# A nanobody interface with a peptidase S24/S26 domain protein

The starting design was a 122-residue nanobody (VHH) set against the strands and adjoining loops of a peptidase S24/S26A/S26B/S26C domain-containing protein from candidate-phyla bacteria. All structures and effects on binding described here came from computation, not experiment.

Target sequence: MIIFFLRAVGDSMNIATIDGKVIDDGDFILVKKQSTANKGNRVVALIGDEATIKRYEPNGNSVVLEPESSNEANKPIILFDDFVIQGIVVNVIKKGGE

Starting nanobody: QVQLQESGGGLVQPGGSLRLSCSASGSGFILGSMGWYRQALGKQRELVANITSSGRTNYIDSVKGRFTISRDNAKNMVYLQMNSLKPEDTAVYFCNAKIFSEVDPGGAEDYWGQGTQVTVSS

In silico complex, binder last:
Amino acid sequence: MIIFFLRAVGDSMNIATIDGKVIDDGDFILVKKQSTANKGNRVVALIGDEATIKRYEPNGNSVVLEPESSNEANKPIILFDDFVIQGIVVNVIKKGGE
Amino acid sequence: QVQLQESGGGLVQPGGSLRLSCSASGSGFILGSMGWYRQALGKQRELVANITSSGRTNYIDSVKGRFTISRDNAKNMVYLQMNSLKPEDTAVYFCNAKIFSEVDPGGAEDYWGQGTQVTVSS
């Protein structure tokens, strides 16, 4: 089992609650490395050469990567097969220790 | 801090084969596209082959059919199998990777290895 940290940037997951904590700009996410996910998991994915964190929502022949954000400008991403799951977010470490 | 380390270079006769390897090590990163570049003496560094995280490949014309790039995402490795080597392939070969330490959106940074010498001489 491989677990690693990444810094979250922006507000696309700022109402996503993991263990009572939301993911705000500048927080660190703890990611369990794996290539698959289940519905409702918060995933880190590569779409081309761009890295994103979203909620994983399979939908028949497609996958919807859903933001969990108070900012309505963040929109879902609908994908068929051109993305790579990097892992599942299992914890949040708040920038200020919260 | 991510480090790229190449291996597998050496001296080989024309028509021979070599396999280059590149390992990415460190913590707190994601590997995007990876590739091999080469620089012959007195020339500019040029792309040889590229492979995306999903496995799509691209090659320069002069190596198509002779070189094969592949990757192992579980081991953070990229490989270049070089067959039917020619004197024109003589160069220092550099591993390149796009590396992310941030997400959403995460900007990629280009990382480079120190290079491994390939010499094809009769």
């Amino acid at each position: 089992m491989i677990i690693f940290f990444l810094r979250a940037v922006g507000d696309s997951m700022n109402i996503a609650t993991i263990d009572g904590k939301v993911i705000d700009d500048g927080d660190f996410i703890l990611v369990k490395k794996q290539s698959t996910a289940n519905k409702g998991n918060r995933v880190v994915a590569l779409i081309g050469d761009e890295a994103t964190i979203k909620r994983y929502e399979p939908n028949g022949n497609s996958v919807v990567l859903e933001p969990e954000s108070s900012n309505e400008a963040n929109k879902p991403i609908i994908l068929f097969d051109d993305f790579v799951i990097q892992g599942i977010v299992v914890n949040v470490i708040k920038k200020g220790g919260e | 801090q991510v480090q790229l380390q190449e291996s597998g270079g050496g001296l080989v006769q024309p028509g021979g084969s070599l396999r280059l390897s590149c390992s990415a090590s460190g913590s707190g990163f994601i590997l995007g596209s990876m590739g091999w570049y080469r620089q012959a003496l007195g020339k500019q560094r040029e792309l040889v082959a590229n492979i995306t995280s999903s496995g799509r490949t691209n090659y320069i014309d002069s190596v198509k059919g002779r070189f094969t790039i592949s990757r192992d995402n579980a081991k953070n490795m990229v490989y270049l199998q070089m067959n039917s080597l020619k004197p024109e392939d003589t160069a220092v070969y550099f591993c390149n990777a796009k590396i992310f330490s941030e997400v959403d959106p995460g900007g990629a940074e280009d990382y480079w290895g120190q290079g491994t010498q390939v010499t094809v001489s009769s």

Numbering runs sequentially along each chain, without an antibody numbering scheme. Residues belong to the nanobody unless identified as the target's.

CDR3 made backbone hydrogen bonds to target Arg7, Val9 and Ala51. Within that loop, Phe100 and Val103 supplied nonpolar packing, while Glu102 and Asp104 formed salt bridges with target Arg7 and Lys54, respectively. In CDR1, Ile30 rested on target Phe4, Leu6, Leu46 and Gln86, and Ser33 hydrogen-bonded to target Asp49. In CDR2, Arg56 paired with target Asp82.

## CDR2 and the CDR3 backbone

Trial 1 introduced T52R and S101R, which together were predicted to strengthen binding. Thr52 had made no lasting contact, whereas Arg52 reached target Gly48 and formed a salt bridge with target Asp82, to which Ser54 now also hydrogen-bonded. Arg101 kept the serine's backbone bond to target Arg7. The added polar contacts may have outweighed the loss of hydrogen bonds from Asn73 and Asn76 to target Lys33 and from Gly106 to target Ala51. This variant became the best design so far.

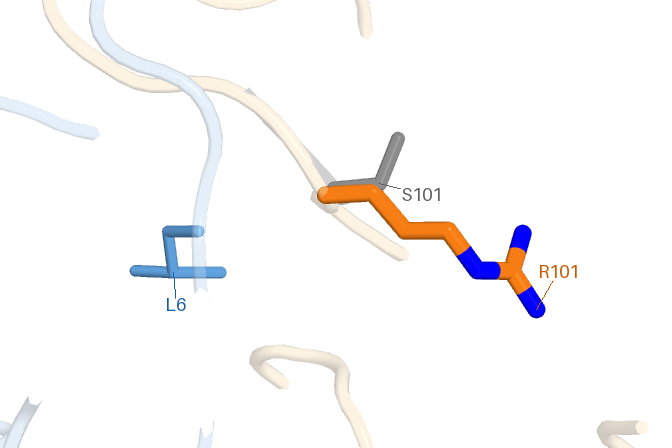
S101R near target Leu6, with the old side chain in gray, the new one in orange and target residues in blue. Throughout, dashed lines are the polar contacts of just the one model drawn; some don't hold up in repeat predictions, and the text doesn't count them.

Trial 2, R101T with P105D, left predicted affinity essentially unchanged. Thr101 preserved the bond to target Arg7, as a main-chain interaction allows. Asp105 packed against target Val9, which proline had only grazed, and Lys98 gained a salt bridge to target Asp49, but Glu102 and Asp104 lost some packing. Neither change was kept.

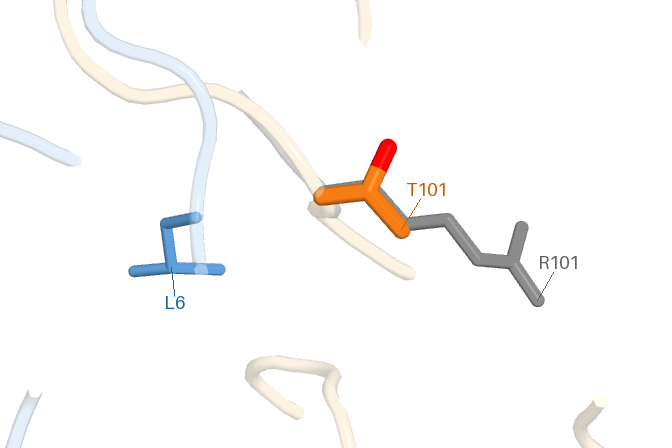
R101T beside target Leu6.

In trial 3, F100V and V103D were disfavored by the calculation. Phe100 had covered target Leu46, Asp49, Glu50 and Ala51; the smaller valine hardly reached the surface. Asp103 placed a charge beside target Ala8 and Ile53, and Asp104 lost its hydrogen bonds to target Ser12 and Thr52. Either reduced packing or a poorly accommodated carboxylate could explain the result, and both changes were discarded.

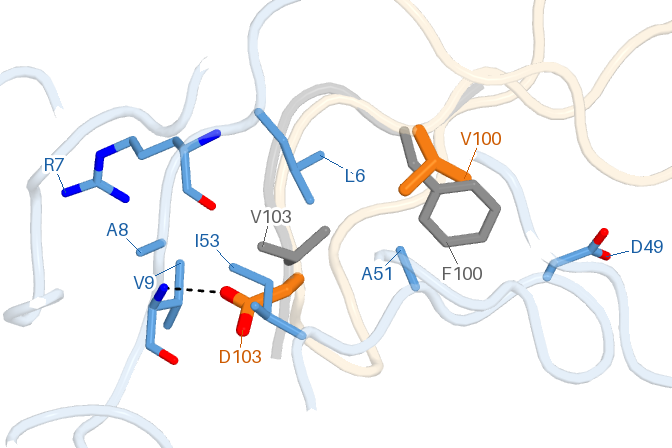
V103D and F100V among target Leu6, Arg7, Val9, Asp49, Ala51 and Ile53.

## CDR1 and its neighboring loops

Trial 4 combined G28R with R101M, and predicted affinity was much lower. Arg28 packed on target Phe5, which glycine had only brushed, and Met101 retained the backbone bond. However, Arg52 lost its salt bridge and Ser54 its hydrogen bond to target Asp82. These losses away from the changed sites suggested a shift in how the nanobody sat. The pair was rejected.

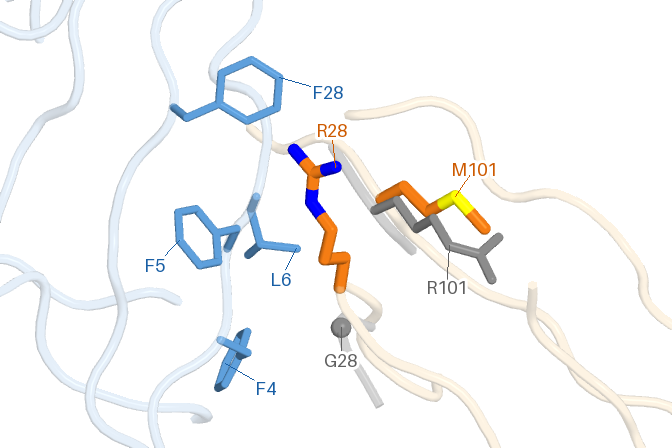
G28R and R101M with target Phe4, Phe5, Leu6 and Phe28.

The changes in trial 5, G32F and R101L, were expected to reduce affinity sharply. The variant could not be placed reliably on the target, so its contacts offered no explanation. Gly32 had lain close to target Leu46 and Asp49, where an aromatic ring might not fit, although an effect of Leu101 could not be excluded. Both were dropped.

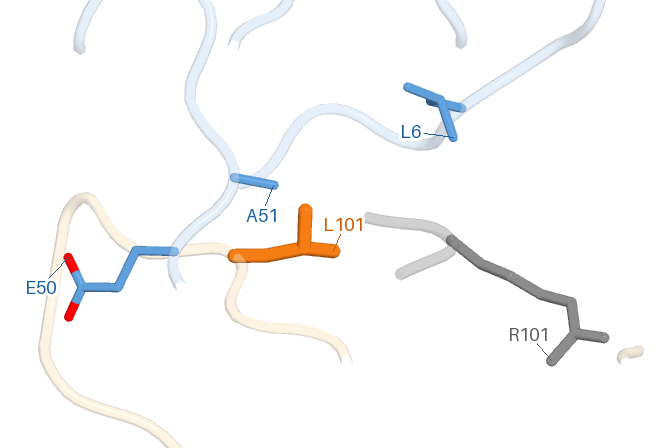
R101L, with the variant laid onto the earlier design's pose, near target Leu6, Glu50 and Ala51.

For trial 6, G32L with R52N, the predicted effect was strongly negative. Neither new side chain held a contact. The arginine's salt bridge and the Ser54 hydrogen bond to target Asp82 disappeared, as did the bonds from Ser33 to target Asp49. Leucine may have displaced CDR1, while asparagine lacked arginine's reach and charge. The trial 1 design remained the best so far.

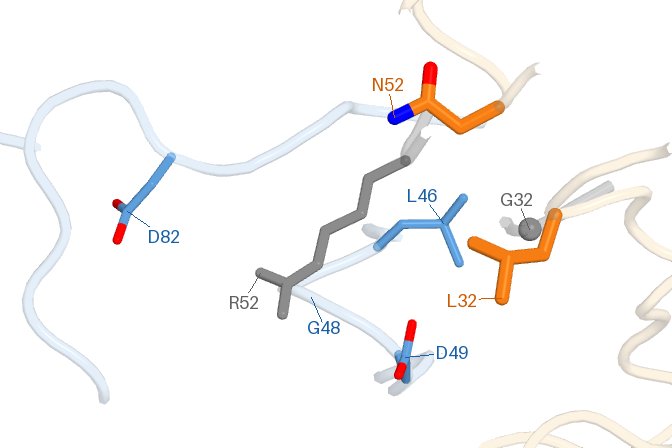
R52N and G32L facing target Leu46, Gly48, Asp49 and Asp82.

## The CDR3 tip and the CDR2 flank

Trial 7 tested D104V and P105W, which were predicted to weaken binding. Asp104 had hydrogen-bonded to target Ser12, Thr52 and Ala51 and paired with target Lys54; valine merely packed on target Val9. Trp105 found new surface on target Ile47, Glu50 and Thr52, but the extra packing apparently could not replace the polar network. Neither change was retained.

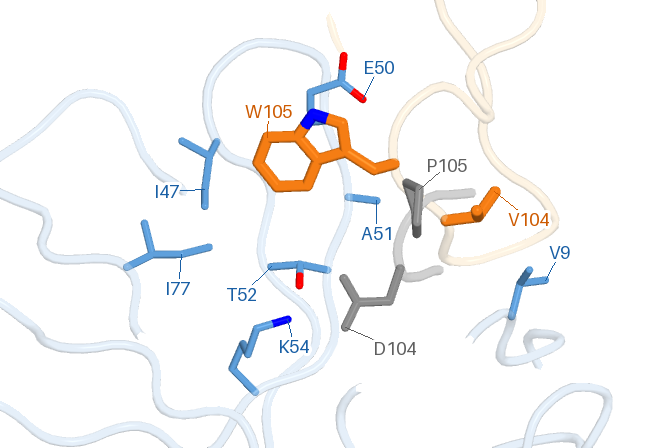
D104V and P105W near target Val9, Ile47, Glu50, Thr52 and Lys54.

In trial 8, L31I and S53A were favored by the calculation. Residue 31 still made only slight contact with target Leu46, and residue 53 still packed on target Val84. Alanine may suit that nonpolar neighbor better than serine, and Lys98 gained a salt bridge to target Asp49, but these small differences did not establish a cause. Both changes were carried forward.

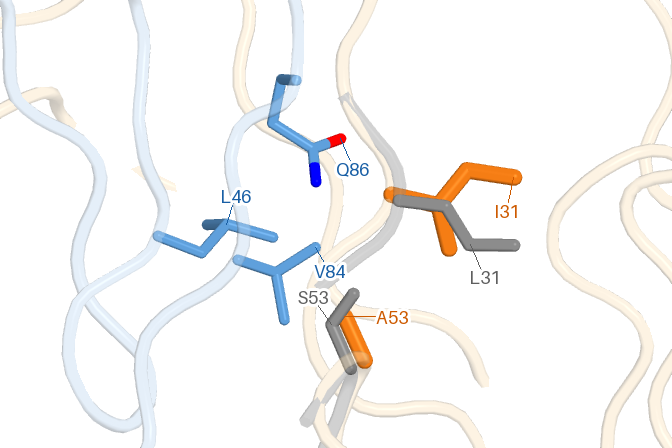
S53A and L31I with target Leu46, Val84 and Gln86.

With R52Y and V103D in trial 9, predicted affinity fell steeply. Tyr52 exchanged the salt bridge to target Asp82 for packing on target Gly48 and Asp49, and Lys98 lost its salt bridge. As in trial 3, Asp103 sat against target Ala8 and Ile53 while Asp104 lost its bonds to target Ser12 and Thr52. The recurrence suggested that a charge at 103 disturbed the loop tip. The variant was set aside.

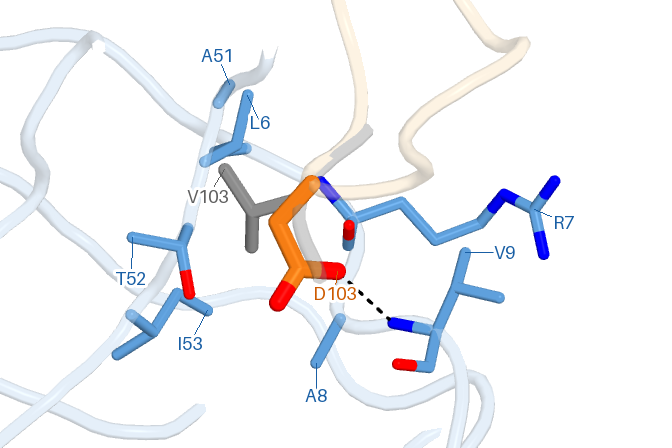
V103D surrounded by target Leu6, Arg7, Ala8, Val9, Ala51, Thr52 and Ile53.

Trial 10 paired R52Y with P105G and was expected to enhance affinity. Tyr52 again lay across target Gly48 and Asp49, and the salt bridges from residues 52 and 98 were again lost. Gly105 scarcely met the target, but Val103 gained packing on target Ala8 and Val44, perhaps because glycine let the loop settle more closely. Since trial 9 shared the tyrosine, its poor prediction probably arose from Asp103. This variant became the best design so far.

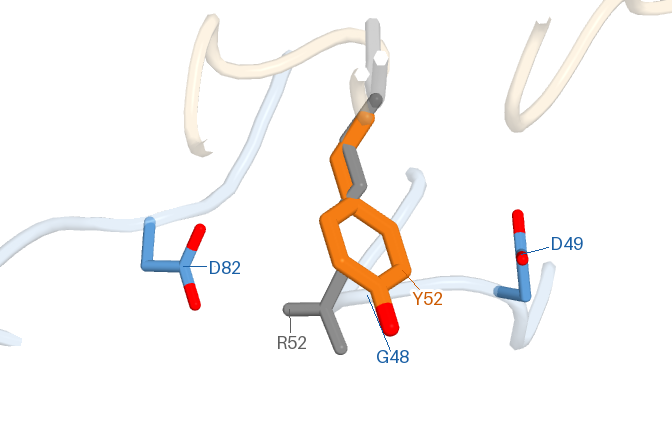
R52Y beside target Gly48, Asp49 and Asp82.

## Around target Phe4 and Asp49

Trial 11, G28S with G32M, was strongly disfavored by the calculation. The two glycines had skimmed target Phe4 and Phe5, and target Leu46 and Asp49, respectively. Without them, no dependable binding arrangement emerged. Crowding or a loss of backbone flexibility in CDR1 was plausible, but no contacts were available to confirm it. The glycines stayed.

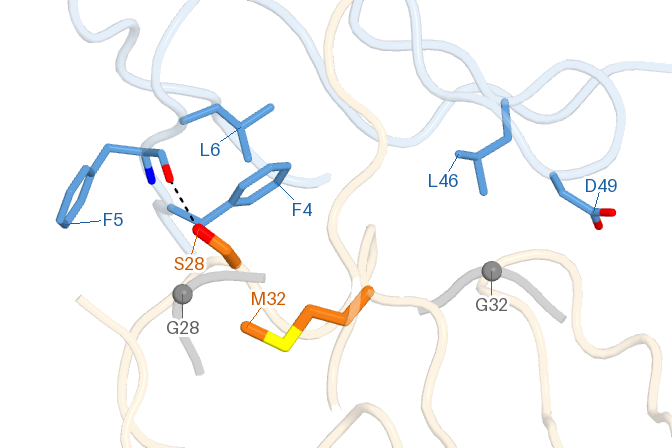
G28S and G32M near target Phe4, Phe5, Leu6, Leu46 and Asp49.

Trial 12 introduced F29L and K98P, with a roughly neutral predicted effect. Residue 29 traded a marginal contact with target Phe4 for equally faint ones with target Lys33 and Gln86. Residue 98 remained in slight contact with target Asp49, and Asp104 lost a bond to the backbone of target Ile53. Both changed positions appeared peripheral, and the changes were not adopted.

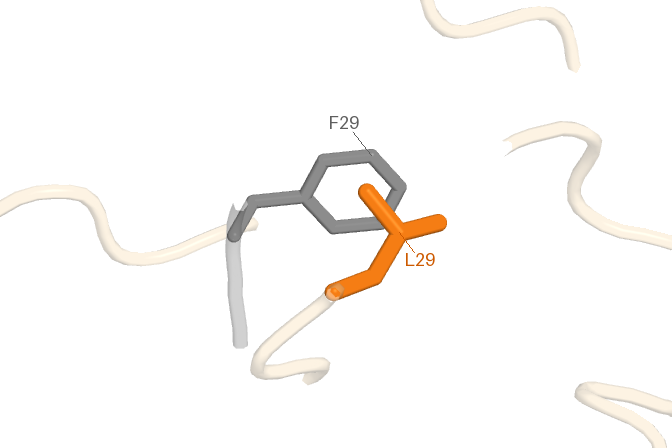
F29L, with no target residue close enough to be drawn.

In trial 13, S33Y and G105H lowered predicted affinity. Tyr33 packed on target Asp49 in place of the serine's two hydrogen bonds, and His105 packed on target Val9. Lys98 regained its salt bridge, but Ser54 lost its contacts with target Asp82 and Arg56 its packing there. The bulkier residues may have unseated CDR2. Neither was kept.

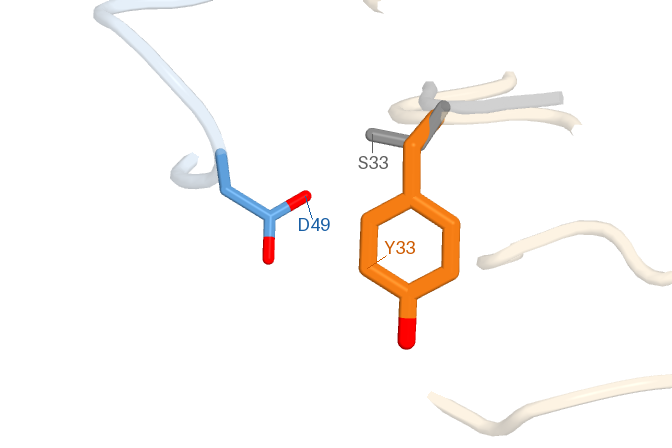
S33Y next to target Asp49.

## Side chains over the target's strands and loops

The predicted effect of Y52F and V103T in trial 14 was negative. Phe52 preserved the tyrosine's packing. Thr103, although similar to valine in shape, lost packing on target Ala8, Val44 and Ala51 and the backbone bond to target Val9, while Asp104 lost its bond to target Ser12. A polar group again seemed ill suited to position 103, and the pair was discarded.

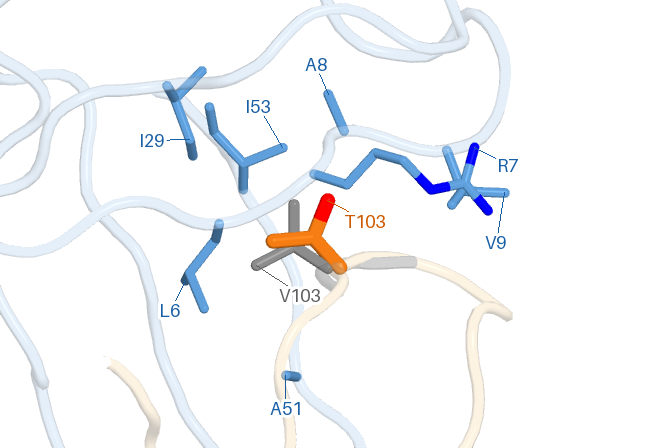
V103T among target Leu6, Arg7, Ala8, Val9, Ile29, Ala51 and Ile53.

Trial 15 made the changes G32D and F100L, which were predicted to weaken binding greatly. Asp32 pressed against target Asp49, bringing like charges together. Leu100 packed on target Leu6 and Ala51 but gave up the ring's contacts with target Leu46, Asp49 and Glu50. Ile30 also lost target Leu6 and Leu46, and Ser33 its backbone bond to target Asp49, suggesting that CDR1 had been pushed away. Both changes were rejected.

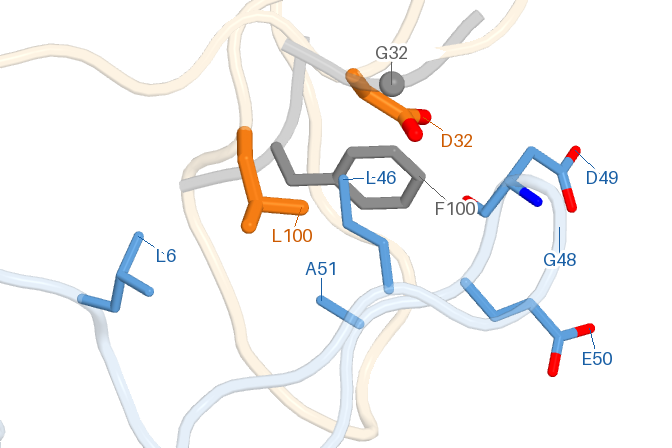
F100L and G32D with target Leu6, Leu46, Gly48, Asp49, Glu50 and Ala51.

Trial 16 combined Y52F with K98L and made little difference to predicted affinity. Phe52 again covered target Gly48 and Asp49, Leu98 packed on target Asp49, and Asp104 lost its bond to the backbone of target Ile53. The tyrosine hydroxyl thus seemed dispensable, pointing to Thr103 as the likelier liability in trial 14. The best design so far was unchanged.

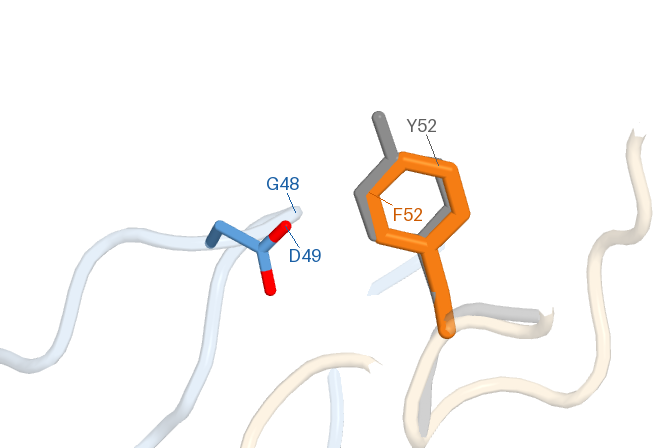
Y52F against target Gly48 and Asp49.

## The complete interface

The best design overall came from trial 10 and differed from the start by L31I, T52Y, S53A, S101R and P105G. Its interface was modelled with confidence, and its predicted affinity was far higher than that of the starting design.

Final nanobody: QVQLQESGGGLVQPGGSLRLSCSASGSGFIIGSMGWYRQALGKQRELVANIYASGRTNYIDSVKGRFTISRDNAKNMVYLQMNSLKPEDTAVYFCNAKIFREVDGGGAEDYWGQGTQVTVSS

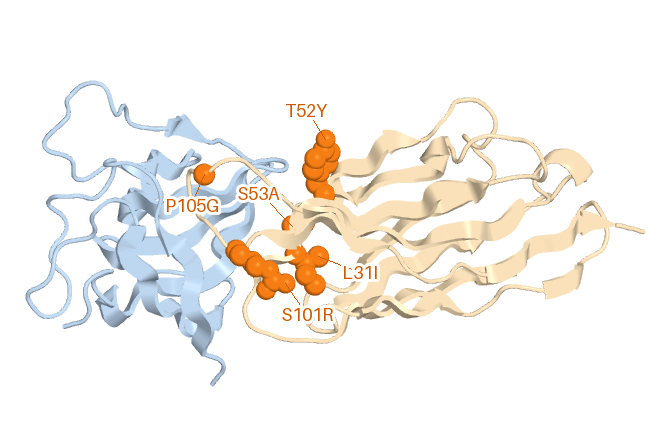
The final complex, with the target in pale blue, the nanobody in pale orange and side chains that differ from the start as orange spheres.

The predictions favored a CDR3 whose backbone bonded to target Arg7, Val9 and Ala51. Its preferred side chains were a large aromatic at 100, a nonpolar valine at 103 and an aspartate at 104 to engage target Ser12, Thr52 and Lys54. Glu102 paired with target Arg7 and Ile30 covered the hydrophobic patch around target Leu6, though neither was varied.

Around this core, the calculations favored a small hydrogen-bonding serine at 33 for target Asp49, an aromatic ring at 52 over target Gly48 and Asp49, and a small residue at 53 against target Val84, with Ser54 and Arg56 holding target Asp82. Glycine at 105 accompanied a predicted gain, while positions 29 and 98 appeared tolerant.

Variants with a polar residue at 103, a smaller one at 100 or no carboxylate at 104 were all disfavored. Every variant that replaced Gly28 or Gly32 had much lower predicted affinity. Because changes always came in pairs, these assignments remain inferences, but the predictions most consistently favored leaving Gly32 and Val103 in place.